A binder for this site faces a problem of mixed chemistry. The surface consists of helices and loops in which greasy leucine, methionine, isoleucine and phenylalanine side chains lie beside charged glutamates, lysines and arginine. Covering the greasy groups is generally favorable, but taking water from a charge is costly unless a partner replaces it. The target is an archaeal HD domain-containing protein, possibly just one domain of it, and the binder is a nanobody.

Target sequence: MNKRCEEVLRRYFAEVPFIIEKACELAESMLGEGSHGLSHTIRVLDLALQIGRVEGANLEVLALAAILHDIARPLEDKGRIKDHAQEGARIVRSFLSKLRYPHVDEVAHAIEAHRFSTNIEPRTLEAKILSDADKIDALGAIGIARVFMYAGEKGRSIEDSIKHFEEKILRLKDLMYTETGKRIAQERHKIVEEFVNILKKELI

Starting nanobody: QVQLVETGGGLVQPGGSLRLSCTASGFTFSIIATTWYRQAPGKQRELVAVIISMIDYINYTDSVRGRFTISRDNTKNMVYLQMNSLKPEDTAVYYCNVNRGGSWGQGTQVTVSS

Predicted complex (target, then binder):
Amino acid sequence: MNKRCEEVLRRYFAEVPFIIEKACELAESMLGEGSHGLSHTIRVLDLALQIGRVEGANLEVLALAAILHDIARPLEDKGRIKDHAQEGARIVRSFLSKLRYPHVDEVAHAIEAHRFSTNIEPRTLEAKILSDADKIDALGAIGIARVFMYAGEKGRSIEDSIKHFEEKILRLKDLMYTETGKRIAQERHKIVEEFVNILKKELI
Amino acid sequence: QVQLVETGGGLVQPGGSLRLSCTASGFTFSIIATTWYRQAPGKQRELVAVIISMIDYINYTDSVRGRFTISRDNTKNMVYLQMNSLKPEDTAVYYCNVNRGGSWGQGTQVTVSS
């Protein structure tokens, strides 16, 4: 099991369930480096479990959904699939069913519903928390760093990155489902808002 | 320490075939994804094919779909890339990877020319 996966999971599980260990192995093998790589998944796992503990979620379902939510992302980024949430959910249904996990549908639903573009509303607390955690990782200092990592990968200008902050990132705090998610998002939003204001002044 | 070794490259005429092999030390290919990448001179490394053997999941980049086949041999702990109907644009160094340890192997050169 990946050391970073283990370090996070030991804060929430006395013994890490076998199925969660295997999920970390699969996610590591599918995900590389970059703005949507394994490091993002590990941060989302930690955020999701922090929120889930406060909100009373099923932490096992939530951990599996968070670990596996982006595994199809490398396929989507090359235009090979329409949406990594749909293909990811399909892979995850097969994976968890093969390992005889009893709550396959709850994990797959959270993954299907974690992106706005799928038009699938999260119907469960775990799906709502995963959605919140994924958006929160686009906020704060780490969210700022991720925008510019992506800009470097894609040749995006600083000006186009500012447009991305204004059109998407600075609106994310208003899309939270949980009270805990709202609180964290508000705190991180302030950091992004201040950064963008300063950056725009320096570019003149 | 996980190590992956690519073999099976070579020089071949257009329309020819090659089979690439990926061998591993330090783990078994059963549960994880194994990906073939390629890198042509002056270009970025690109995904070619992926296999998740436990669930029989396979996907390919469009330019090789129908010509290349990724597979696993459970008895030999190997992953293969069968490359048929090879074209000059398939010329590249080919790598297999499981994204463990963060390093790339030496790869195997495939050259398609007359």

All structures and outcomes here come from computation, and none from experiment. Residues are numbered sequentially along each chain, without an antibody numbering scheme. Every swap is in the nanobody, whose binding loops are CDR1, CDR2 and CDR3. Each design is built on and compared with the reference, the best design so far, initially the starting nanobody.

Problem. Ile31 in CDR1 rests on the target's Lys22 and Phe95. Tyr57 in CDR2 lies against target Leu75, Glu87 and Ile91 and hydrogen-bonds to Glu87. Is the design with Ile31→Leu and Tyr57→Asn predicted to be the better binder?

Solution. No, it is predicted to be far worse, and no reliable binding position emerges. Asparagine is probably too short to replace both the ring's packing and its hydrogen bond, though the leucine may share the blame.

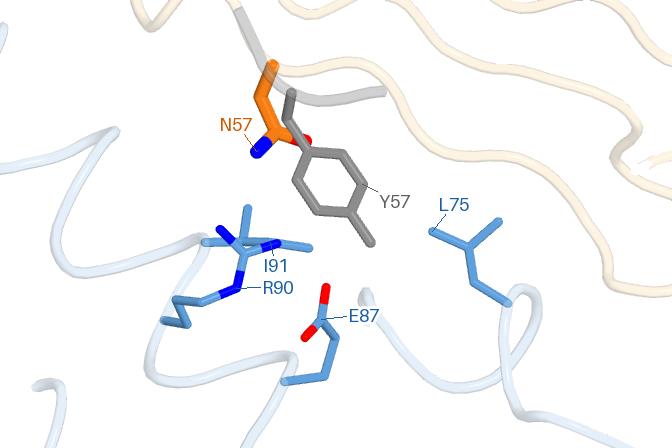
Tyr57→Asn near Leu75, Glu87 and Ile91, with the old side chain gray, the new one orange and the target's residues blue. Only one of the repeated predictions is pictured each time, with dashes for its possible hydrogen bonds; only those that persist from model to model count as bonds in the text.

Problem. Met54 in CDR2 contacts the target's Phe95, Lys98 and Leu99, while Val98 in CDR3 only grazes target Glu28 and Ser29. For predicted binding, are Met54→Phe and Val98→Gln an upgrade or a downgrade?

Solution. An upgrade, and this design becomes the reference. Phe54 keeps all three neighbors and adds a backbone hydrogen bond to target Lys98, while Gln98 remains peripheral. The binder's Ile31 gains target Leu99, and its Asn99 stops packing against Ser29. A rigid ring plausibly suits this greasy patch, but neither swap is tested alone.

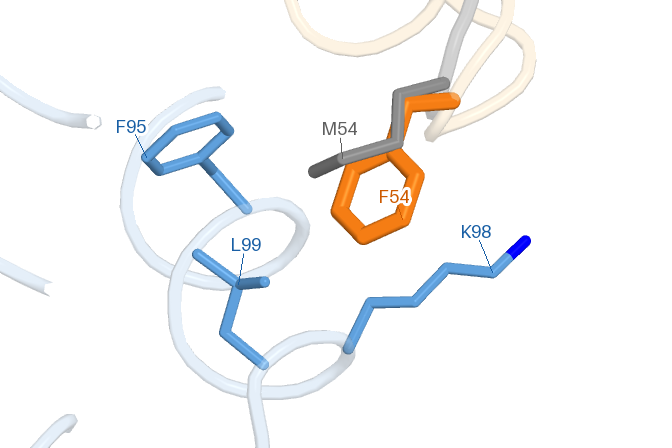
Met54→Phe beside target Phe95, Lys98 and Leu99.

Problem. Ile32 in CDR1 touches the target's Glu25 and Ser29, and Gly101 in CDR3 has no steady contact. Identify the impact of Ile32→Arg and Gly101→Ser on predicted binding strength.

Solution. Predicted strength increases, and both swaps join the reference. Arg32 retains the old contacts and forms a salt bridge with target Glu28, which the binder's Asn99 now hydrogen-bonds to as well. Ser101 brushes target residues 31 to 33 and Leu38, while the binder's Ile31 and Ala33 give up some packing. A positive charge likely suits this acidic stretch better than a hydrocarbon, although the serine may contribute.

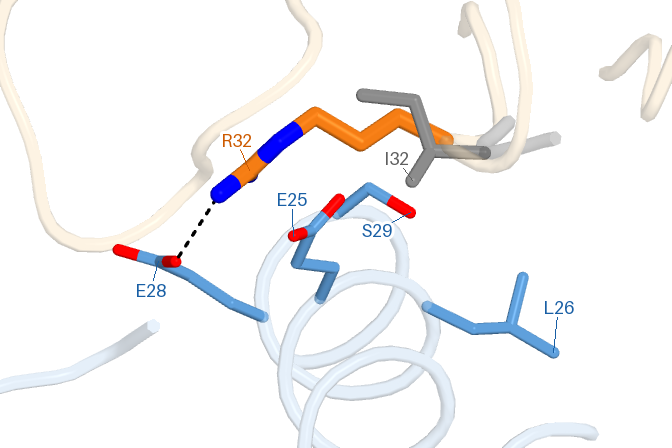
Ile32→Arg near target Glu25, Glu28 and Ser29.

Problem. Ala33 in CDR1 sits against the target's Met30 and hydrogen-bonds through its backbone to Ser29. Asn59 in CDR2 hardly reaches target Leu75 and Glu87. In predicted binding, are Ala33→Ser and Asn59→Asp an improvement or a regression?

Solution. A regression. Yet Ser33 adds hydrogen bonds to target Ser29, and Asp59 forms a salt bridge with Arg80, so the contacts do not explain the result. The cost of stripping water from the new polar groups may outweigh their bonds.

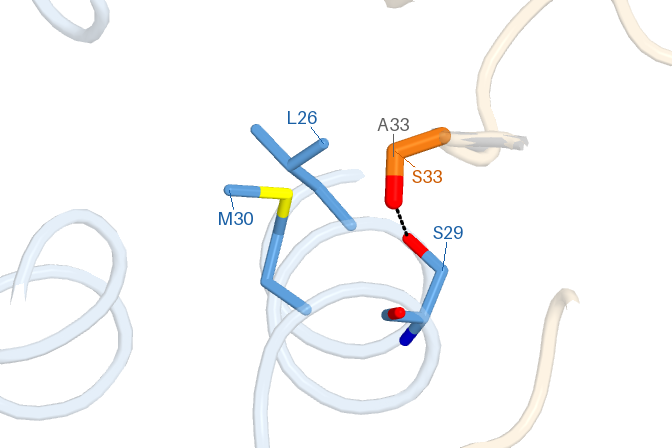
Ala33→Ser beside target Leu26, Ser29 and Met30.

Problem. Ile55 in CDR2 covers the target's Ile91, Ser94 and Phe95, and Ser101 lightly touches the target loop around Gly32. Do Ile55→Ser and Ser101→Tyr improve predicted binding?

Solution. No, they make it much worse. Ser55 gains a backbone hydrogen bond to target Ser94 but loses Ile91. Tyr101 meets target Glu33 and Leu38 and hydrogen-bonds to Arg4, and the binder's Asp56 pairs with target Lys98. These additions may fail to repay the lost hydrophobic cover, or the tyrosine may itself fit poorly.

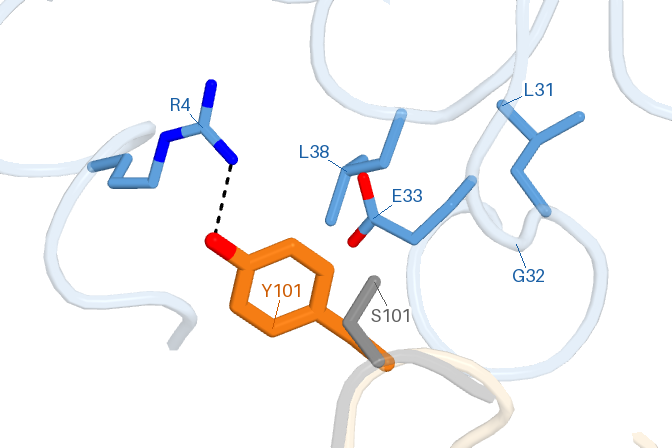
Ser101→Tyr near target Arg4, Glu33 and Leu38.

Problem. The binder's Ile31 and Ile55 both touch the target's Phe95, the first also meeting Lys22 and the second Ile91 and Ser94. Is the design with Ile31→Arg and Ile55→Met predicted to bind better?

Solution. No, it is predicted to be far worse, with no trustworthy model of the complex. Arginine would bring a positive charge near target Lys22, and methionine trades a compact, branched shape for a flexible one. Either could be responsible.

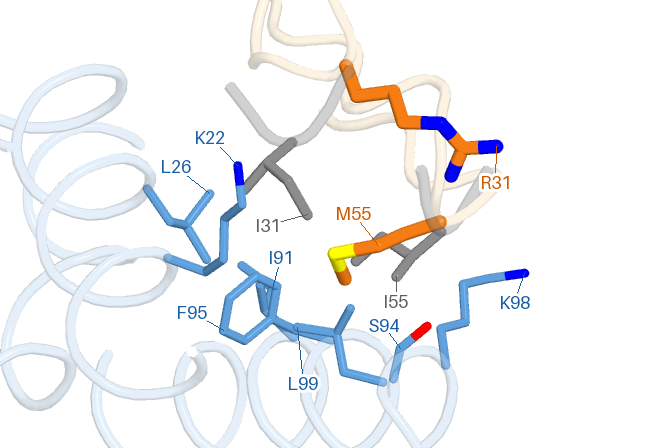
Ile31→Arg and Ile55→Met around target Lys22, Ile91 and Phe95.

Problem. Ala33 lies close against the target's Ser29 and Met30, while the binder's Gln98 skims Glu28 and Ser29. Are Ala33→Asn and Gln98→Tyr a predicted upgrade or downgrade?

Solution. A large downgrade, and the nanobody cannot be placed with confidence. Both swaps add bulk near target Ser29, so crowding is a reasonable guess.

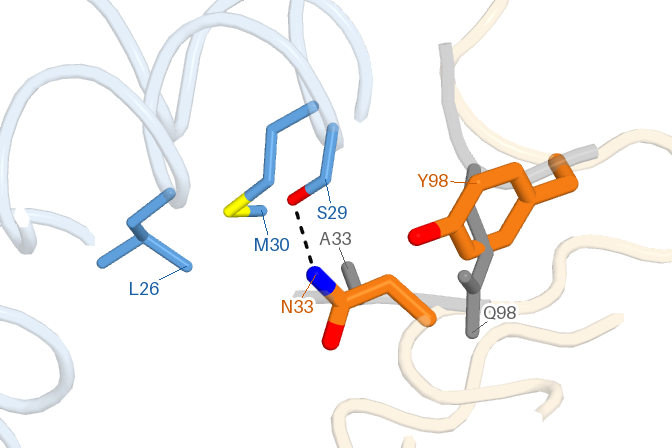
Ala33→Asn and Gln98→Tyr, shown with target Leu26, Ser29 and Met30.

Problem. Gln98 has only its glancing contacts. Arg100 in CDR3 lies along the target's Met30, Leu31 and Gly32 and shares a backbone-to-backbone hydrogen bond with Glu28. What is the impact of Gln98→Glu and Arg100→Ile on predicted binding strength?

Solution. It is essentially unaffected, and the reference stays. Glu98 is just as peripheral, and Ile100 keeps the same packing and backbone bond. The binder's Asp62 also reaches target Arg80. Position 100 apparently does not need its charge.

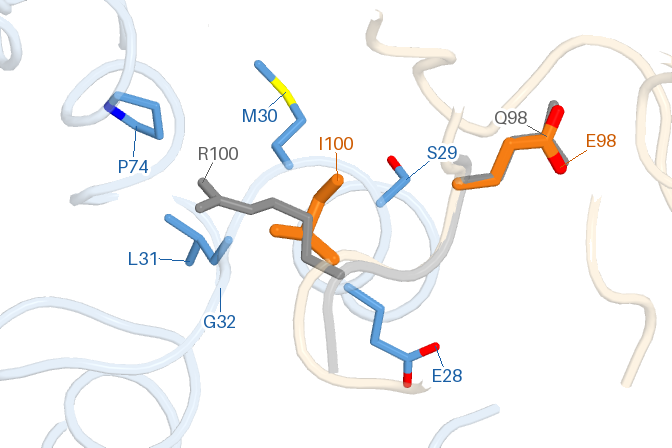
Gln98→Glu and Arg100→Ile near target Glu28, Met30, Leu31 and Gly32.

Problem. Ile52 in CDR2 nestles against the target's Leu26 and Met30, and Gln98 is at the fringe of the interface. Are Ile52→Trp and Gln98→Tyr a predicted improvement or regression?

Solution. A severe regression, without a dependable bound arrangement. Tryptophan may overfill the space at position 52. However, both designs carrying Tyr98 fail in this way, so the tyrosine is also a suspect.

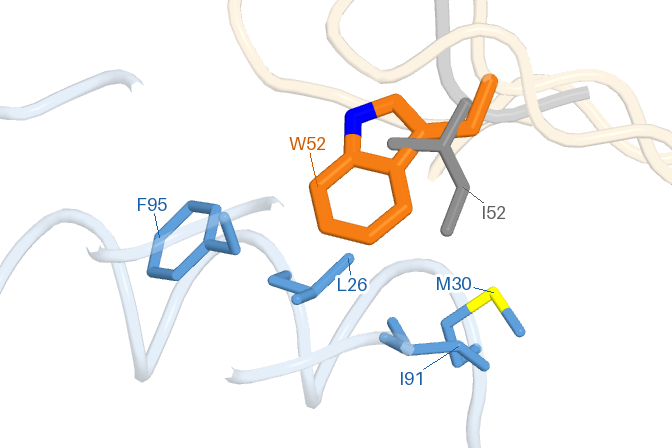
Ile52→Trp among target Leu26, Met30, Ile91 and Phe95.

Problem. Arg32 touches the target's Glu25 and Ser29 and pairs with Glu28, next to Ala33 with its backbone bond to Ser29. Do Arg32→His and Ala33→Ile improve predicted binding?

Solution. No, they make it far worse. His32 holds no steady contact, and Ile33 touches target Leu26 and Ser29 without the backbone bond. The binder's Ile52, Ile55 and Tyr57 lose Met30, Ile91 and Leu75, respectively. The larger residue at 33 may wedge the surfaces apart, compounding the loss of the salt bridge.

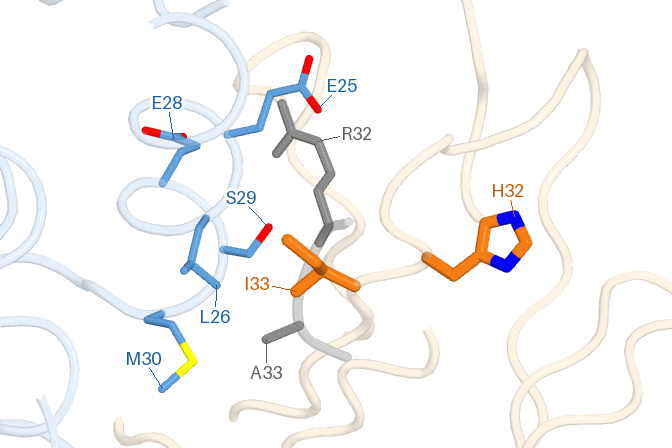
Arg32→His and Ala33→Ile beside target Glu25, Leu26, Glu28 and Ser29.

Problem. Ile52 contacts the target's Leu26 and Met30, and Arg100 follows target residues 30 to 32 while bonding to the Glu28 backbone. Is the design with Ile52→Asn and Arg100→Tyr predicted to be the better binder?

Solution. No, it is predicted to be worse. Asn52 scarcely reaches its neighbors, and Tyr100 lies on target Gly32 and Glu33 without the backbone bond. Packing shifts elsewhere, and the binder's Tyr57 loses both Leu75 and its hydrogen bond to Glu87. A polar amide probably covers the greasy Leu26 and Met30 poorly, though the new tyrosine may also disturb the fit.

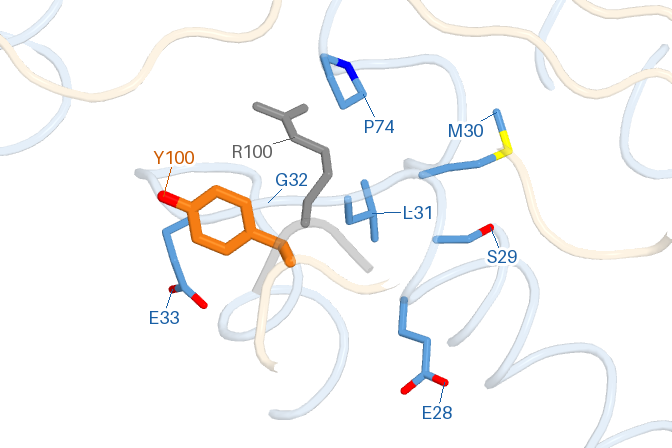
Arg100→Tyr near target Glu28, Gly32 and Glu33.

Problem. Ile55 and Tyr57 together cover the target's Leu75, Glu87, Ile91, Ser94 and Phe95. For predicted binding, are Ile55→Pro and Tyr57→Gly an upgrade or a downgrade?

Solution. A steep downgrade, with no convincing docked position. Glycine removes the ring entirely and proline constrains the backbone, so CDR2 likely loses both contact area and shape.

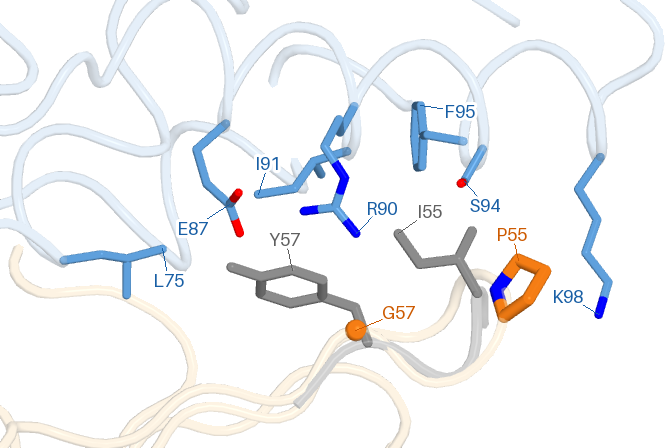
Ile55→Pro and Tyr57→Gly laid onto the reference's pose, near target Leu75, Glu87, Ile91 and Phe95.

Problem. Arg32 bridges to the target's Glu28. Phe54 rests on target Phe95, Lys98 and Leu99, with a backbone bond to Lys98. How do Arg32→Ser and Phe54→Tyr affect predicted binding strength?

Solution. It decreases sharply. Ser32 loses the salt bridge and only grazes target Glu25 and Ser29, whereas Tyr54 keeps every contact of the phenylalanine. That points toward the missing arginine, but a hydroxyl in the greasy patch could carry its own cost.

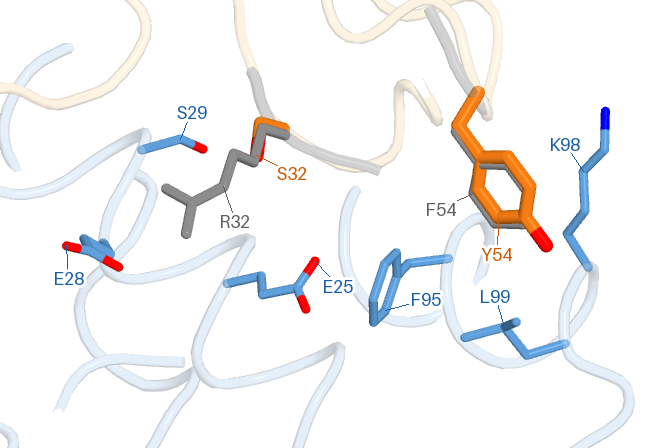
Arg32→Ser and Phe54→Tyr with target Glu25, Glu28, Phe95, Lys98 and Leu99.

Problem. Phe54 packs against the target's Phe95, Lys98 and Leu99, and Arg100 against Met30, Leu31 and Gly32; each also makes a backbone hydrogen bond. Are Phe54→Leu and Arg100→Pro a predicted improvement or regression?

Solution. An improvement, and this design becomes the reference. Leu54 keeps the same three neighbors, Pro100 meets target Ser29, Leu31 and Gly32, and Ser101 settles onto Gly32 and Leu38. Both backbone bonds disappear, as does the hold of the binder's Asn99 on Glu28. Proline may stiffen CDR3 in a useful shape while leucine supplies enough hydrophobic surface, but their shares cannot be separated.

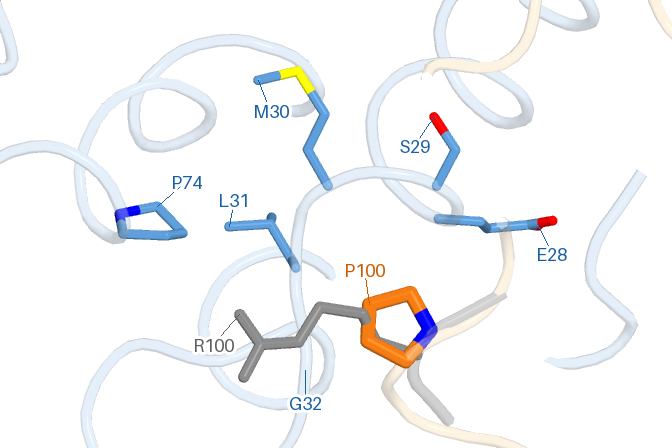
Arg100→Pro beside target Ser29, Leu31 and Gly32.

Problem. Leu54 occupies the patch formed by the target's Phe95, Lys98 and Leu99, and Tyr57 spans Leu75, Glu87 and Ile91. Do Leu54→Trp and Tyr57→Ile improve predicted binding?

Solution. No, they make it much worse, leaving the binding position uncertain. Isoleucine cannot hydrogen-bond to target Glu87 through its side chain, and tryptophan may be too large for a spot that accepts methionine, phenylalanine and leucine.

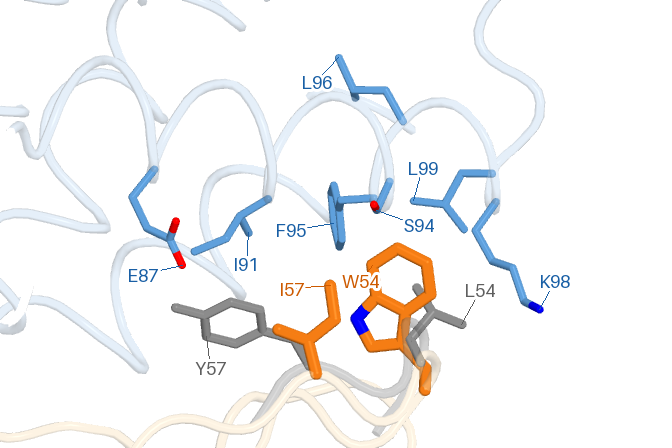
Leu54→Trp and Tyr57→Ile laid onto the reference's pose, near target Glu87, Ile91, Phe95 and Leu99.

Problem. Arg32 makes a salt bridge to the target's Glu28, and Tyr57 a hydrogen bond to Glu87 alongside its packing. Is the design with Arg32→Asn and Tyr57→Thr predicted to bind better?

Solution. No, it is predicted to be far worse, and no credible complex results. Both replacements are polar, but they are probably too short to reach the glutamates or cover the same surface.

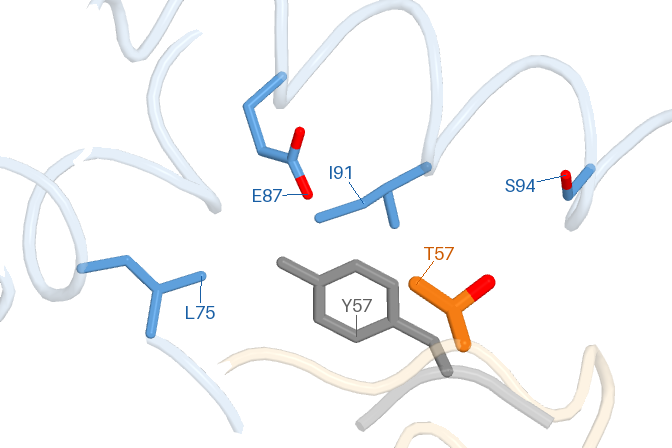
Tyr57→Thr near target Leu75, Glu87 and Ile91.

Problem. Ile31 touches the target's Lys22, Phe95 and Leu99, and Arg32 touches Glu25 and Ser29 while pairing with Glu28. Are Ile31→Val and Arg32→Ser a predicted upgrade or downgrade?

Solution. A downgrade. Neither new residue keeps a steady contact, and the nanobody shifts. Its framework Tyr37 now meets target Leu75, Lys78 and Gly79, while its Ala33, Leu47 and Ile52 lose their links to Ser29, Leu75 and Leu26, respectively. Shortening both side chains seems to release CDR1 from the target.

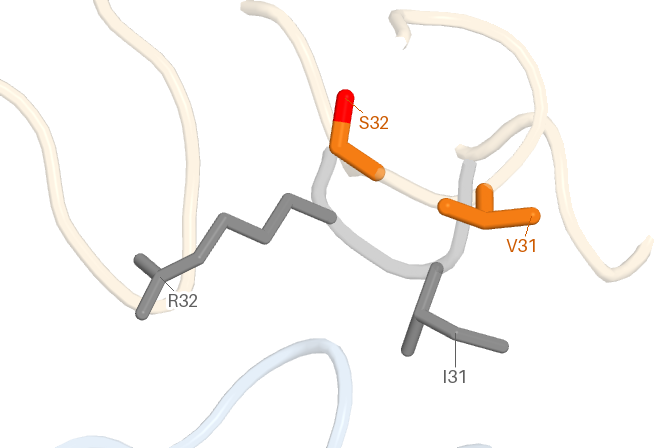
Ile31→Val and Arg32→Ser, with the reference laid onto the new pose and no target residue close enough to be drawn.

The best design overall is the reference established by Phe54→Leu and Arg100→Pro. Relative to the start it carries Ile32→Arg, Met54→Leu, Val98→Gln, Arg100→Pro and Gly101→Ser. It is predicted to bind far better, with a confidently modelled interface.

Final nanobody: QVQLVETGGGLVQPGGSLRLSCTASGFTFSIRATTWYRQAPGKQRELVAVIISLIDYINYTDSVRGRFTISRDNTKNMVYLQMNSLKPEDTAVYYCNQNPSGSWGQGTQVTVSS

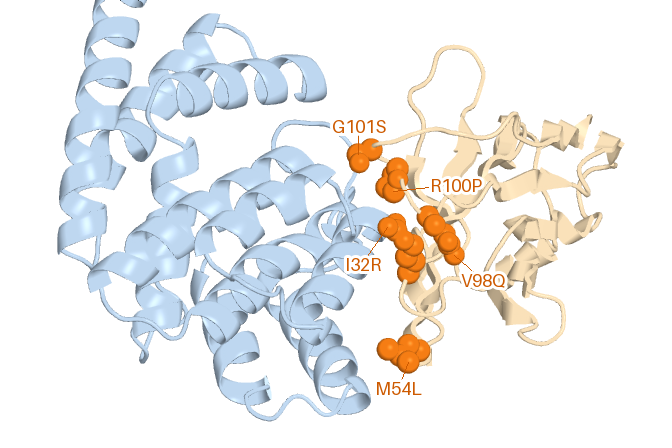
The whole final complex, with the target pale blue, the binder pale orange and the side chains that differ from the start as orange spheres.

Because the swaps come in pairs, what this target wants is inferred from patterns. The predictions favor a hydrophobic core of moderately sized side chains: the binder's Ile31 and leucine or phenylalanine at 54 against target Phe95 and Leu99, Ile52 against Leu26 and Met30, and Ile55 against Ile91. A small alanine at binder position 33 likely lets the backbone reach target Ser29.

Around that core, the predictions favor two long side chains that both pack and bond: Arg32 for target Glu28, and Tyr57 for Glu87, Leu75 and Ile91. Every design that gives up either one fares worse. In CDR3, position 100 needs no charge, and Pro100 with Ser101 fits the target loop around Gly32. In supporting roles, the binder's Leu47 covers target Leu75, and its Asn59, Tyr60 and Asp62 engage Arg80, although its Arg65 puts a like charge nearby.

The predictions argue against shortening positions 32 or 57, enlarging 33, placing tryptophan or polar residues in the core, and putting tyrosine at 98. They also discourage adding hydrogen bonds or salt bridges at the expense of close hydrophobic packing.